The target is an anti-anti-sigma factor from a Phycisphaerae bacterium.

Target sequence: MTDTSLLQIFEHDGITNVEFVESNILDEMCIRRIGDEIASVIDRKGLPKIVLNFDNVSALSSSALGMLITLNTKVGDKKGSLILACIKGPIADVFRITKLDKAFTICDSMAEALSSLR

Starting binder: QNHYLGLYLFYERKVKQAKKKIEKFADEAWERLEENGEDEEEVLNEIIEGYKPFEEYVRGLKEEVEREAAQ

Modelled complex:
């Protein structure tokens, strides 16, 4: 778990802040593990409030986008909030050309994301 | 002669053209969702399935440019 963890997860004031260890979220096995770990957090929370911090992320595959859609639905089913923070550079283009920015709450910074969850 | 630069500009132009096609495809899919009350998750997954060939196309172009640059 520790040395092979793909995420760093911080809990503070009912908000779960998730940071990605890898800059390229392309590998199918890694994507499945990431999705499962975040889903586990969602399952443990009565009202999930989750921020995914993409500051360290430079690339996302189509499989990673599918993972995010599934997590967004899962959070919505519990009437929680899922925010994607620090989407920049090449991955911002992916969200723009696919129009997935219409399906997600996206914030430019962690400060903005945390503020919106109050 | 900037053989590599010419290949890079060709790559960029092709990627830009493909991006416009995906963008139009996504716009049309979102329009159907907004107009017809289709299931949002199904429409989003449709967009992702359409994005996969673009992803493969760009990867293939990059490999071709790198192969040509190595000659």

Every structure and binding outcome described here is a computational prediction, not a measurement.

## Mutant 1: positions 19 and 44

Lys19→His + Leu44→Ile leaves predicted binding essentially unchanged. On the binder's first helix, Lys19 forms a salt bridge with the target's Asp93, whereas histidine rests against target Ile97. On the second helix, isoleucine keeps Leu44's contacts with target Ile69 and Leu100 but misses Ala103. The losses appear tolerable in this pairing, and the starting design remains the incumbent.

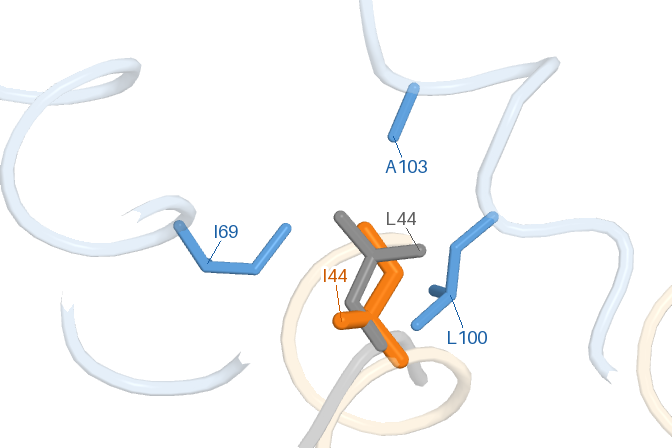
Leu44→Ile beside Ile69, Leu100 and Ala103, with the old side chain gray, the new one orange and target residues blue. Here and below, any dashes link polar atoms that lie close in one sampled model; the text goes by what most predictions agree on, which may be fewer bonds.

## Mutant 2: positions 26 and 34

Ala26→Gln + Glu34→Asp is computed to be unfavorable and is dropped. In the incumbent's first helix, Ala26 lies against the target's Thr98 and Lys99, and Glu34 pairs with target Lys102. The mutant cannot be placed reliably, so its contacts are unknown. Glutamine may be too bulky for the alanine's niche, but the two substitutions cannot be separated here.

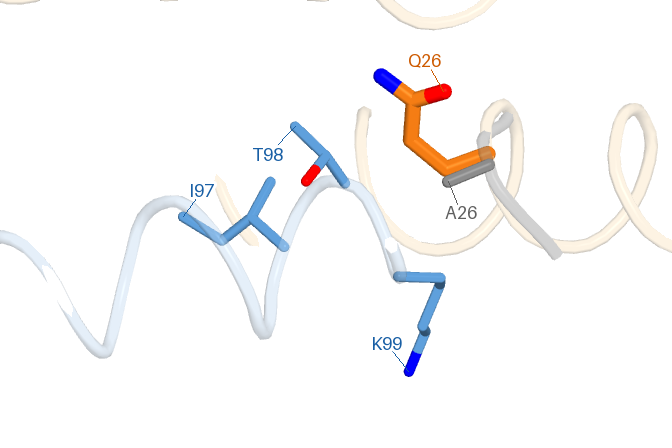
Ala26→Gln with target Ile97, Thr98 and Lys99.

## Mutant 3: positions 30 and 47

With Trp30→Met + Ile47→Leu, predicted affinity falls sharply, and no dependable binding mode emerges. The incumbent's Trp30 spreads over target Lys99, Lys102 and Ala103 and hydrogen-bonds to the Lys99 backbone, while Ile47, on the second helix, meets target Thr98. Methionine offers neither the broad ring nor its hydrogen-bond donor, a plausible cause, although the reshaped side chain at 47 may contribute.

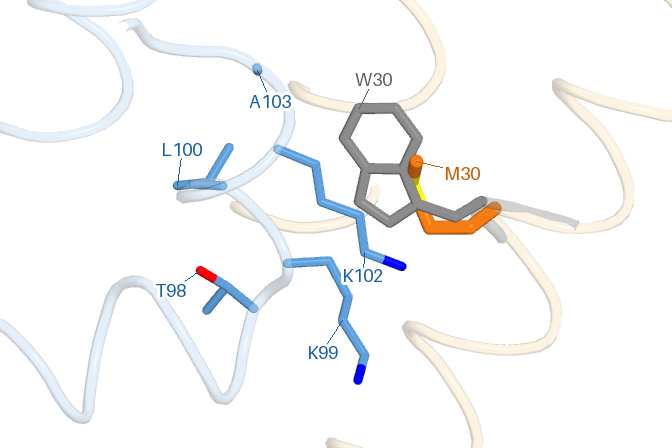
Trp30→Met with target residues including Lys99, Lys102 and Ala103.

## Mutant 4: positions 44 and 52

Leu44→Met + Lys52→Arg scores about level with the incumbent and is not kept. Methionine covers the same hydrophobic target patch as leucine: Ile69, Leu100 and Ala103. Further along the second helix, Lys52 only grazes target Ser62, whereas arginine hydrogen-bonds to Ser62 and Ser63. These extra polar contacts bring no net gain, perhaps because they merely replace bonds to water.

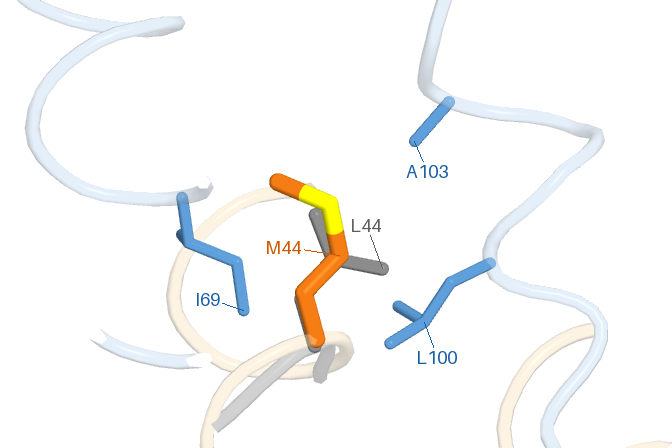
Leu44→Met with target Ile69, Leu100 and Ala103.

## Mutant 5: positions 34 and 40

Predicted binding holds steady with Glu34→Arg + Glu40→Gln, so the incumbent stays. Arginine replaces the salt bridge to target Lys102 with a nearby like charge, while binder residue 40 just brushes target Ala103 in either form. Tolerance of a charge reversal suggests that the Glu34 pairing contributes little.

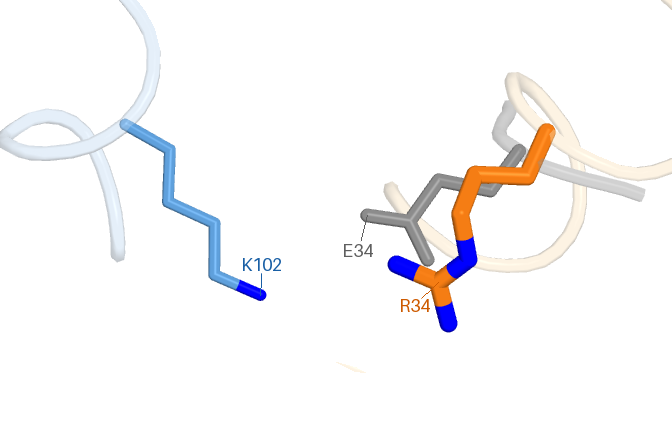
Glu34→Arg next to target Lys102.

## Mutant 6: position 55

Glu55→Ser is predicted to diminish binding and is discarded. From the second helix, Glu55 lies against the target's Ser61 and Ser62 and hydrogen-bonds to both the side chain and backbone of Ser62. Serine makes no lasting contact, presumably because it is too short. Binder Tyr51 also loses Ser62, and Lys19 loses its salt bridge.

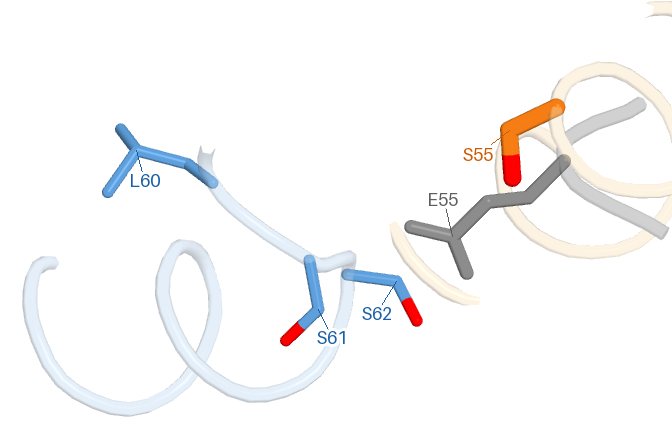
Glu55→Ser with target Leu60, Ser61 and Ser62.

## Mutant 7: position 34

Glu34→Ser makes no real difference to predicted affinity and is not adopted. Serine gives up the salt bridge to target Lys102 without finding another partner. This single substitution supports the idea that the bridge is dispensable, and casts more suspicion on Ala26→Gln in mutant 2.

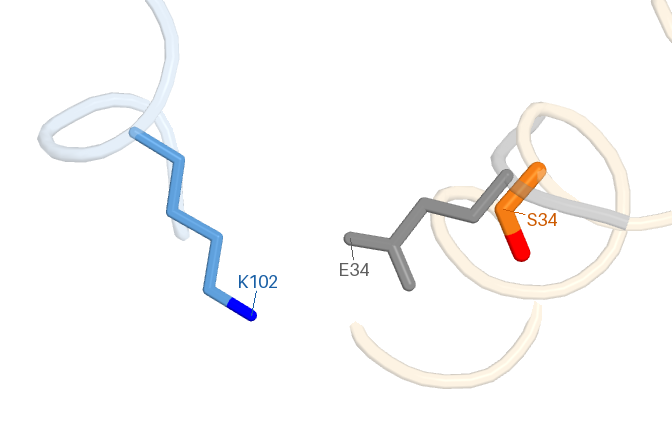
Glu34→Ser next to target Lys102.

## Mutant 8: position 48

Ile48→Leu scores much the same as the incumbent, which is retained. Ile48, on the second helix, packs against the target's Ser62, Leu65 and Ile69. Leucine keeps the hydrophobic partners but loses Ser62, and binder Glu55 slips off Ser61. In this background, either isomer seems to fill the space adequately.

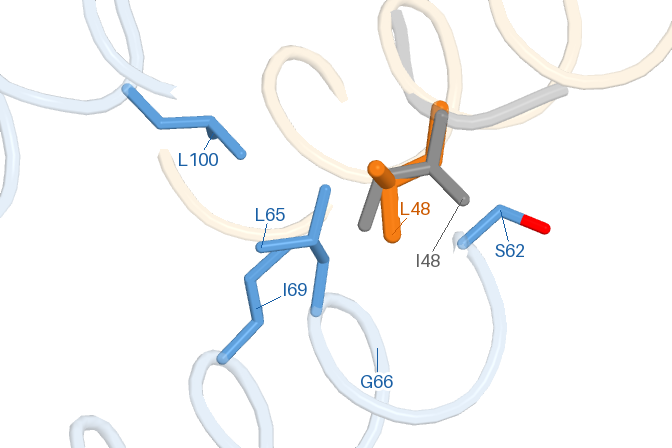
Ile48→Leu with target residues including Ser62, Leu65 and Ile69.

## Mutant 9: positions 22 and 32

Predicted affinity rises with Ile22→Met + Arg32→Lys, making this the new incumbent. Both sit on the first helix. Ile22 touches target Ile97, and the longer, more flexible methionine reaches Thr98 as well. Residue 32 has no steady target contact before or after. Broader packing by Met22 is the likelier explanation, though it is not tested alone.

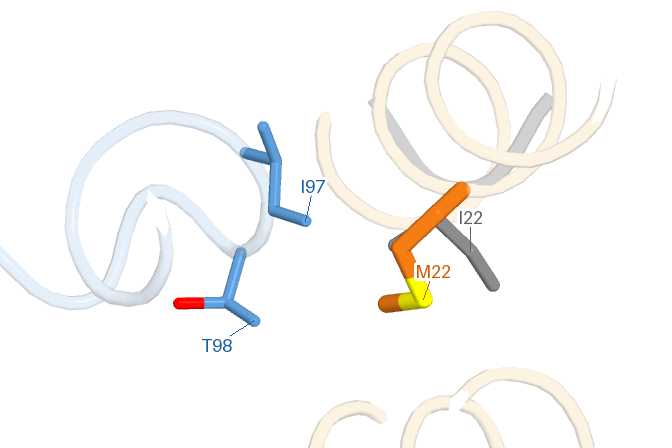
Ile22→Met with target Ile97 and Thr98.

## Mutant 10: positions 27 and 68

Asp27→Glu + Glu68→Leu has no appreciable effect on predicted binding and is left behind. The longer acid at binder position 27 switches its salt bridge from target Lys99 to Lys102, apparently an even trade. Residue 68, near the binder's C-terminus, does not engage the target in either form.

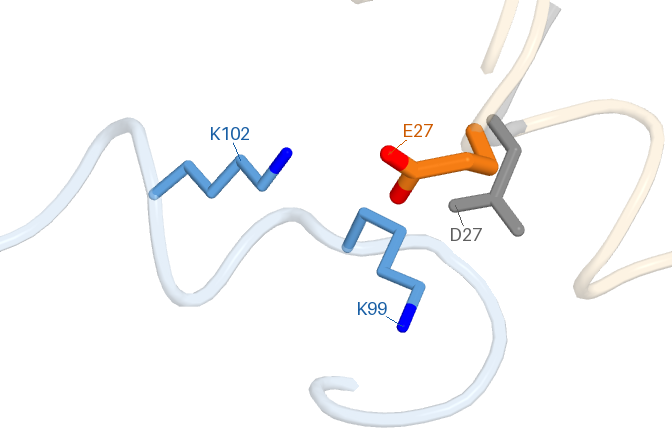
Asp27→Glu with target Lys99 and Lys102.

## Mutant 11: position 51

Tyr51→Ser is computed to be strongly unfavorable and is rejected. From the second helix, the tyrosine ring packs against the target's Ser62, Leu65, Val94 and Thr98, whereas serine scarcely reaches Ser62. Removing the ring probably leaves a cavity in the interface core. The effects spread: binder Phe54 loses target Ile97, and Trp30's backbone hydrogen bond moves from Lys99 to Thr98.

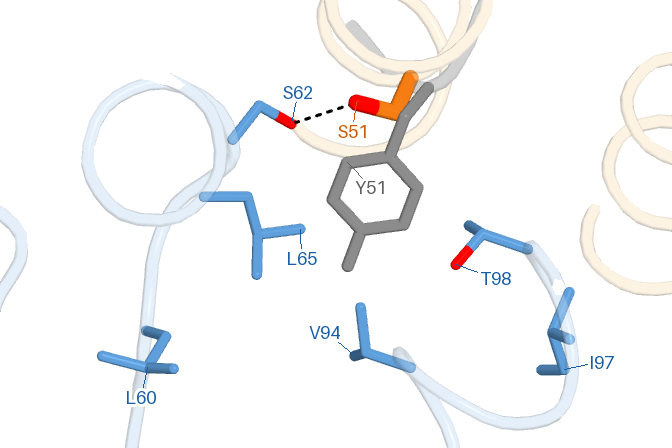
Tyr51→Ser with target residues including Ser62, Leu65, Val94 and Thr98.

## Mutant 12: positions 19 and 23

Predicted binding is reduced by Lys19→Gln + Glu23→Ala, so neither is kept. Glutamine still touches target Ile97 but lacks the charge to pair with Asp93. Glu23 also packs on Ile97 in the incumbent, and alanine only skims it and Lys99. Binder Met22, Ala26 and Phe54 shed contacts too, suggesting a general loosening that cannot be assigned to either substitution.

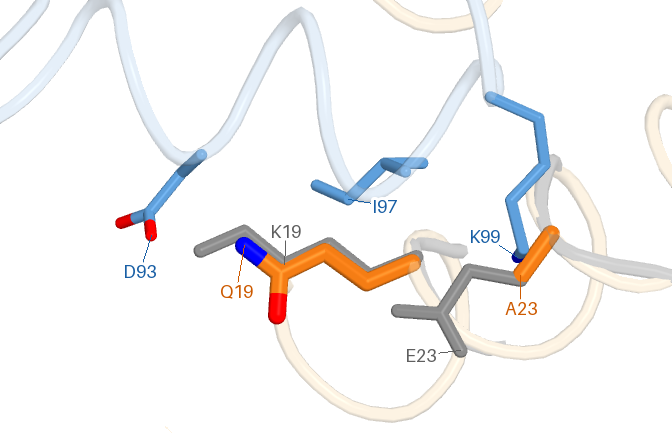
Lys19→Gln + Glu23→Ala with target Asp93, Ile97 and Lys99.

## Mutant 13: positions 40 and 52

Glu40→Gln + Lys52→Gln scores below the incumbent and goes no further. Before and after, binder residues 40 and 52 make only glancing contact with target Ala103 and Ser62, respectively. Binder Met22 loses target Thr98, but the contacts do not clearly explain the decline.

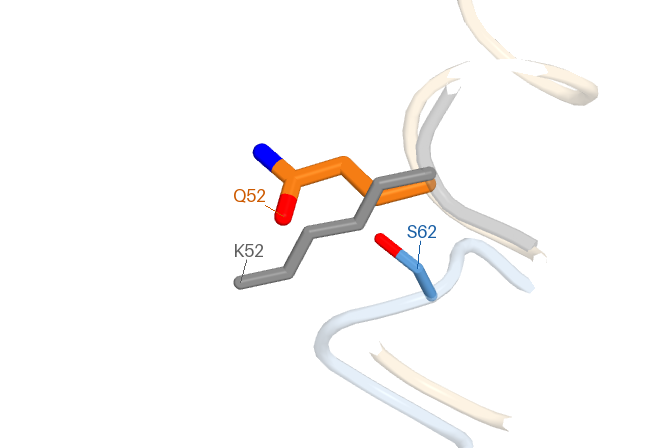
Lys52→Gln next to target Ser62.

## Mutant 14: position 48

Ile48→Leu, now in the Met22 and Lys32 background, is predicted to boost binding and joins the incumbent. Here isoleucine packs on target Leu65 and Ile69, while leucine shifts to Ser62 and Gly66. It may fit more closely over the space left by glycine's missing side chain. Since the same substitution is neutral in mutant 8, its benefit appears to depend on context.

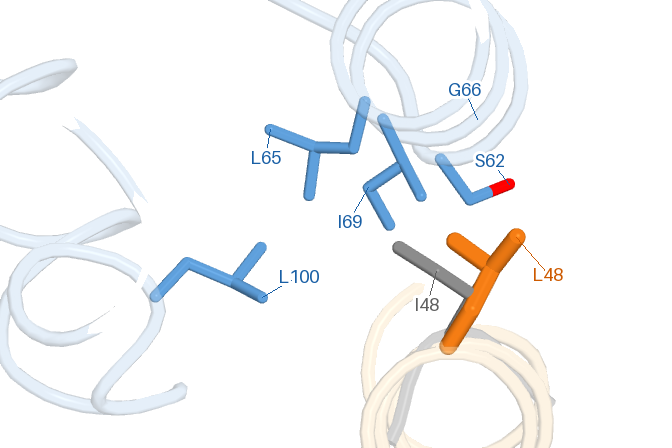
Ile48→Leu with target Ser62, Leu65, Gly66, Ile69 and Leu100.

## Mutant 15: position 19

Predicted affinity falls with Lys19→Tyr, and the lysine stays. Tyrosine preserves the contact with target Ile97 but forfeits the Asp93 salt bridge, and binder Glu55 loses its packing against Ser62. The charge pair probably helps, but mutant 1 tolerates its loss with histidine, so the replacement or the background may also matter.

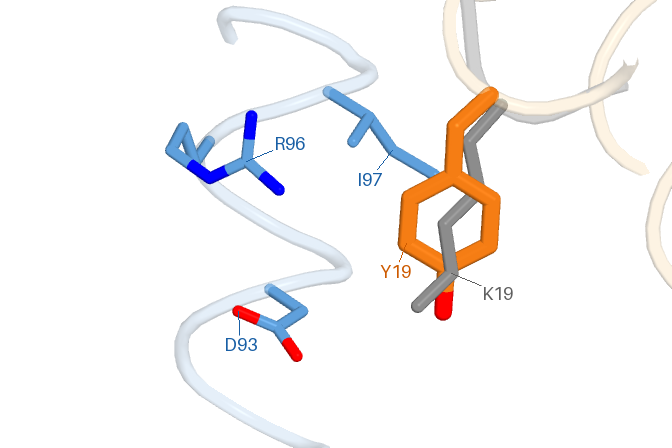
Lys19→Tyr with target Asp93, Arg96 and Ile97.

## Mutant 16: positions 24 and 53

Lys24→Ala + Pro53→Val improves predicted binding, and both are carried forward. Neither position holds a target contact before or after, so the effect is probably indirect. Alanine favors helix formation, and replacing proline restores a backbone hydrogen-bond donor in the second helix. Either could steady the binding face, where binder Glu23 gains packing and a salt bridge with target Lys99, and Leu48 gains Leu65.

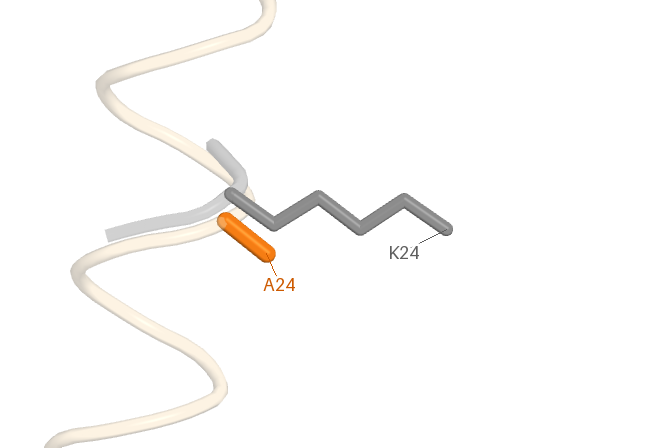
Lys24→Ala, with no target residue close enough to be drawn.

## What the target wants

The best design overall is mutant 16, carrying Ile22→Met + Lys24→Ala + Arg32→Lys + Ile48→Leu + Pro53→Val. It scores far above the start, and its interface is predicted with confidence.

Final binder: QNHYLGLYLFYERKVKQAKKKMEAFADEAWEKLEENGEDEEEVLNEILEGYKVFEEYVRGLKEEVEREAAQ

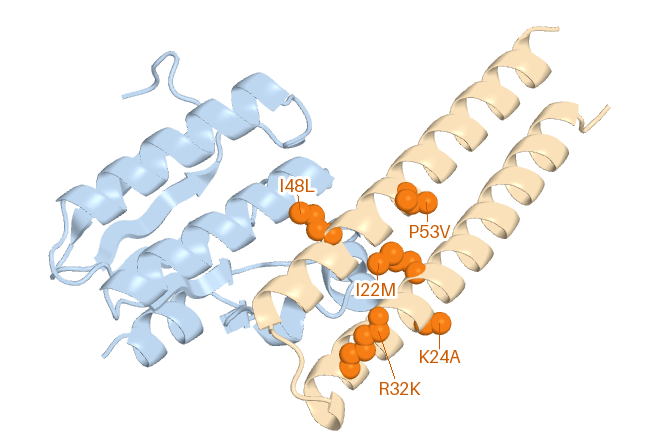
The whole final complex, with the target pale blue, the binder pale orange and side chains that differ from the start as orange spheres.

The predictions favor a hydrophobic core built around large aromatic side chains. Binder Tyr51, against target Leu65, Val94 and Thr98, has the clearest support. Trp30, over Lys99, Lys102 and Ala103, also looks important, though it is only changed alongside Ile47. Around them, the favored design places Met22 and Phe54 on target Ile97, Ile47 on Thr98 and Leu100, Leu48 over Gly66, and a small alanine at 26. Position 44 accepts leucine, isoleucine or methionine.

Among polar residues, the predictions favor Glu55, long enough to hydrogen-bond with target Ser62, and Lys19 opposite Asp93. Acids at binder positions 23 and 27 complement the target's Arg96 and Lys99, whereas the salt bridge from 34 appears optional.

The models argue against shrinking Tyr51 or Glu55 and against tyrosine at 19. More tentatively, they disfavor replacing Trp30, adding bulk at 26 and leaving a proline within the second helix.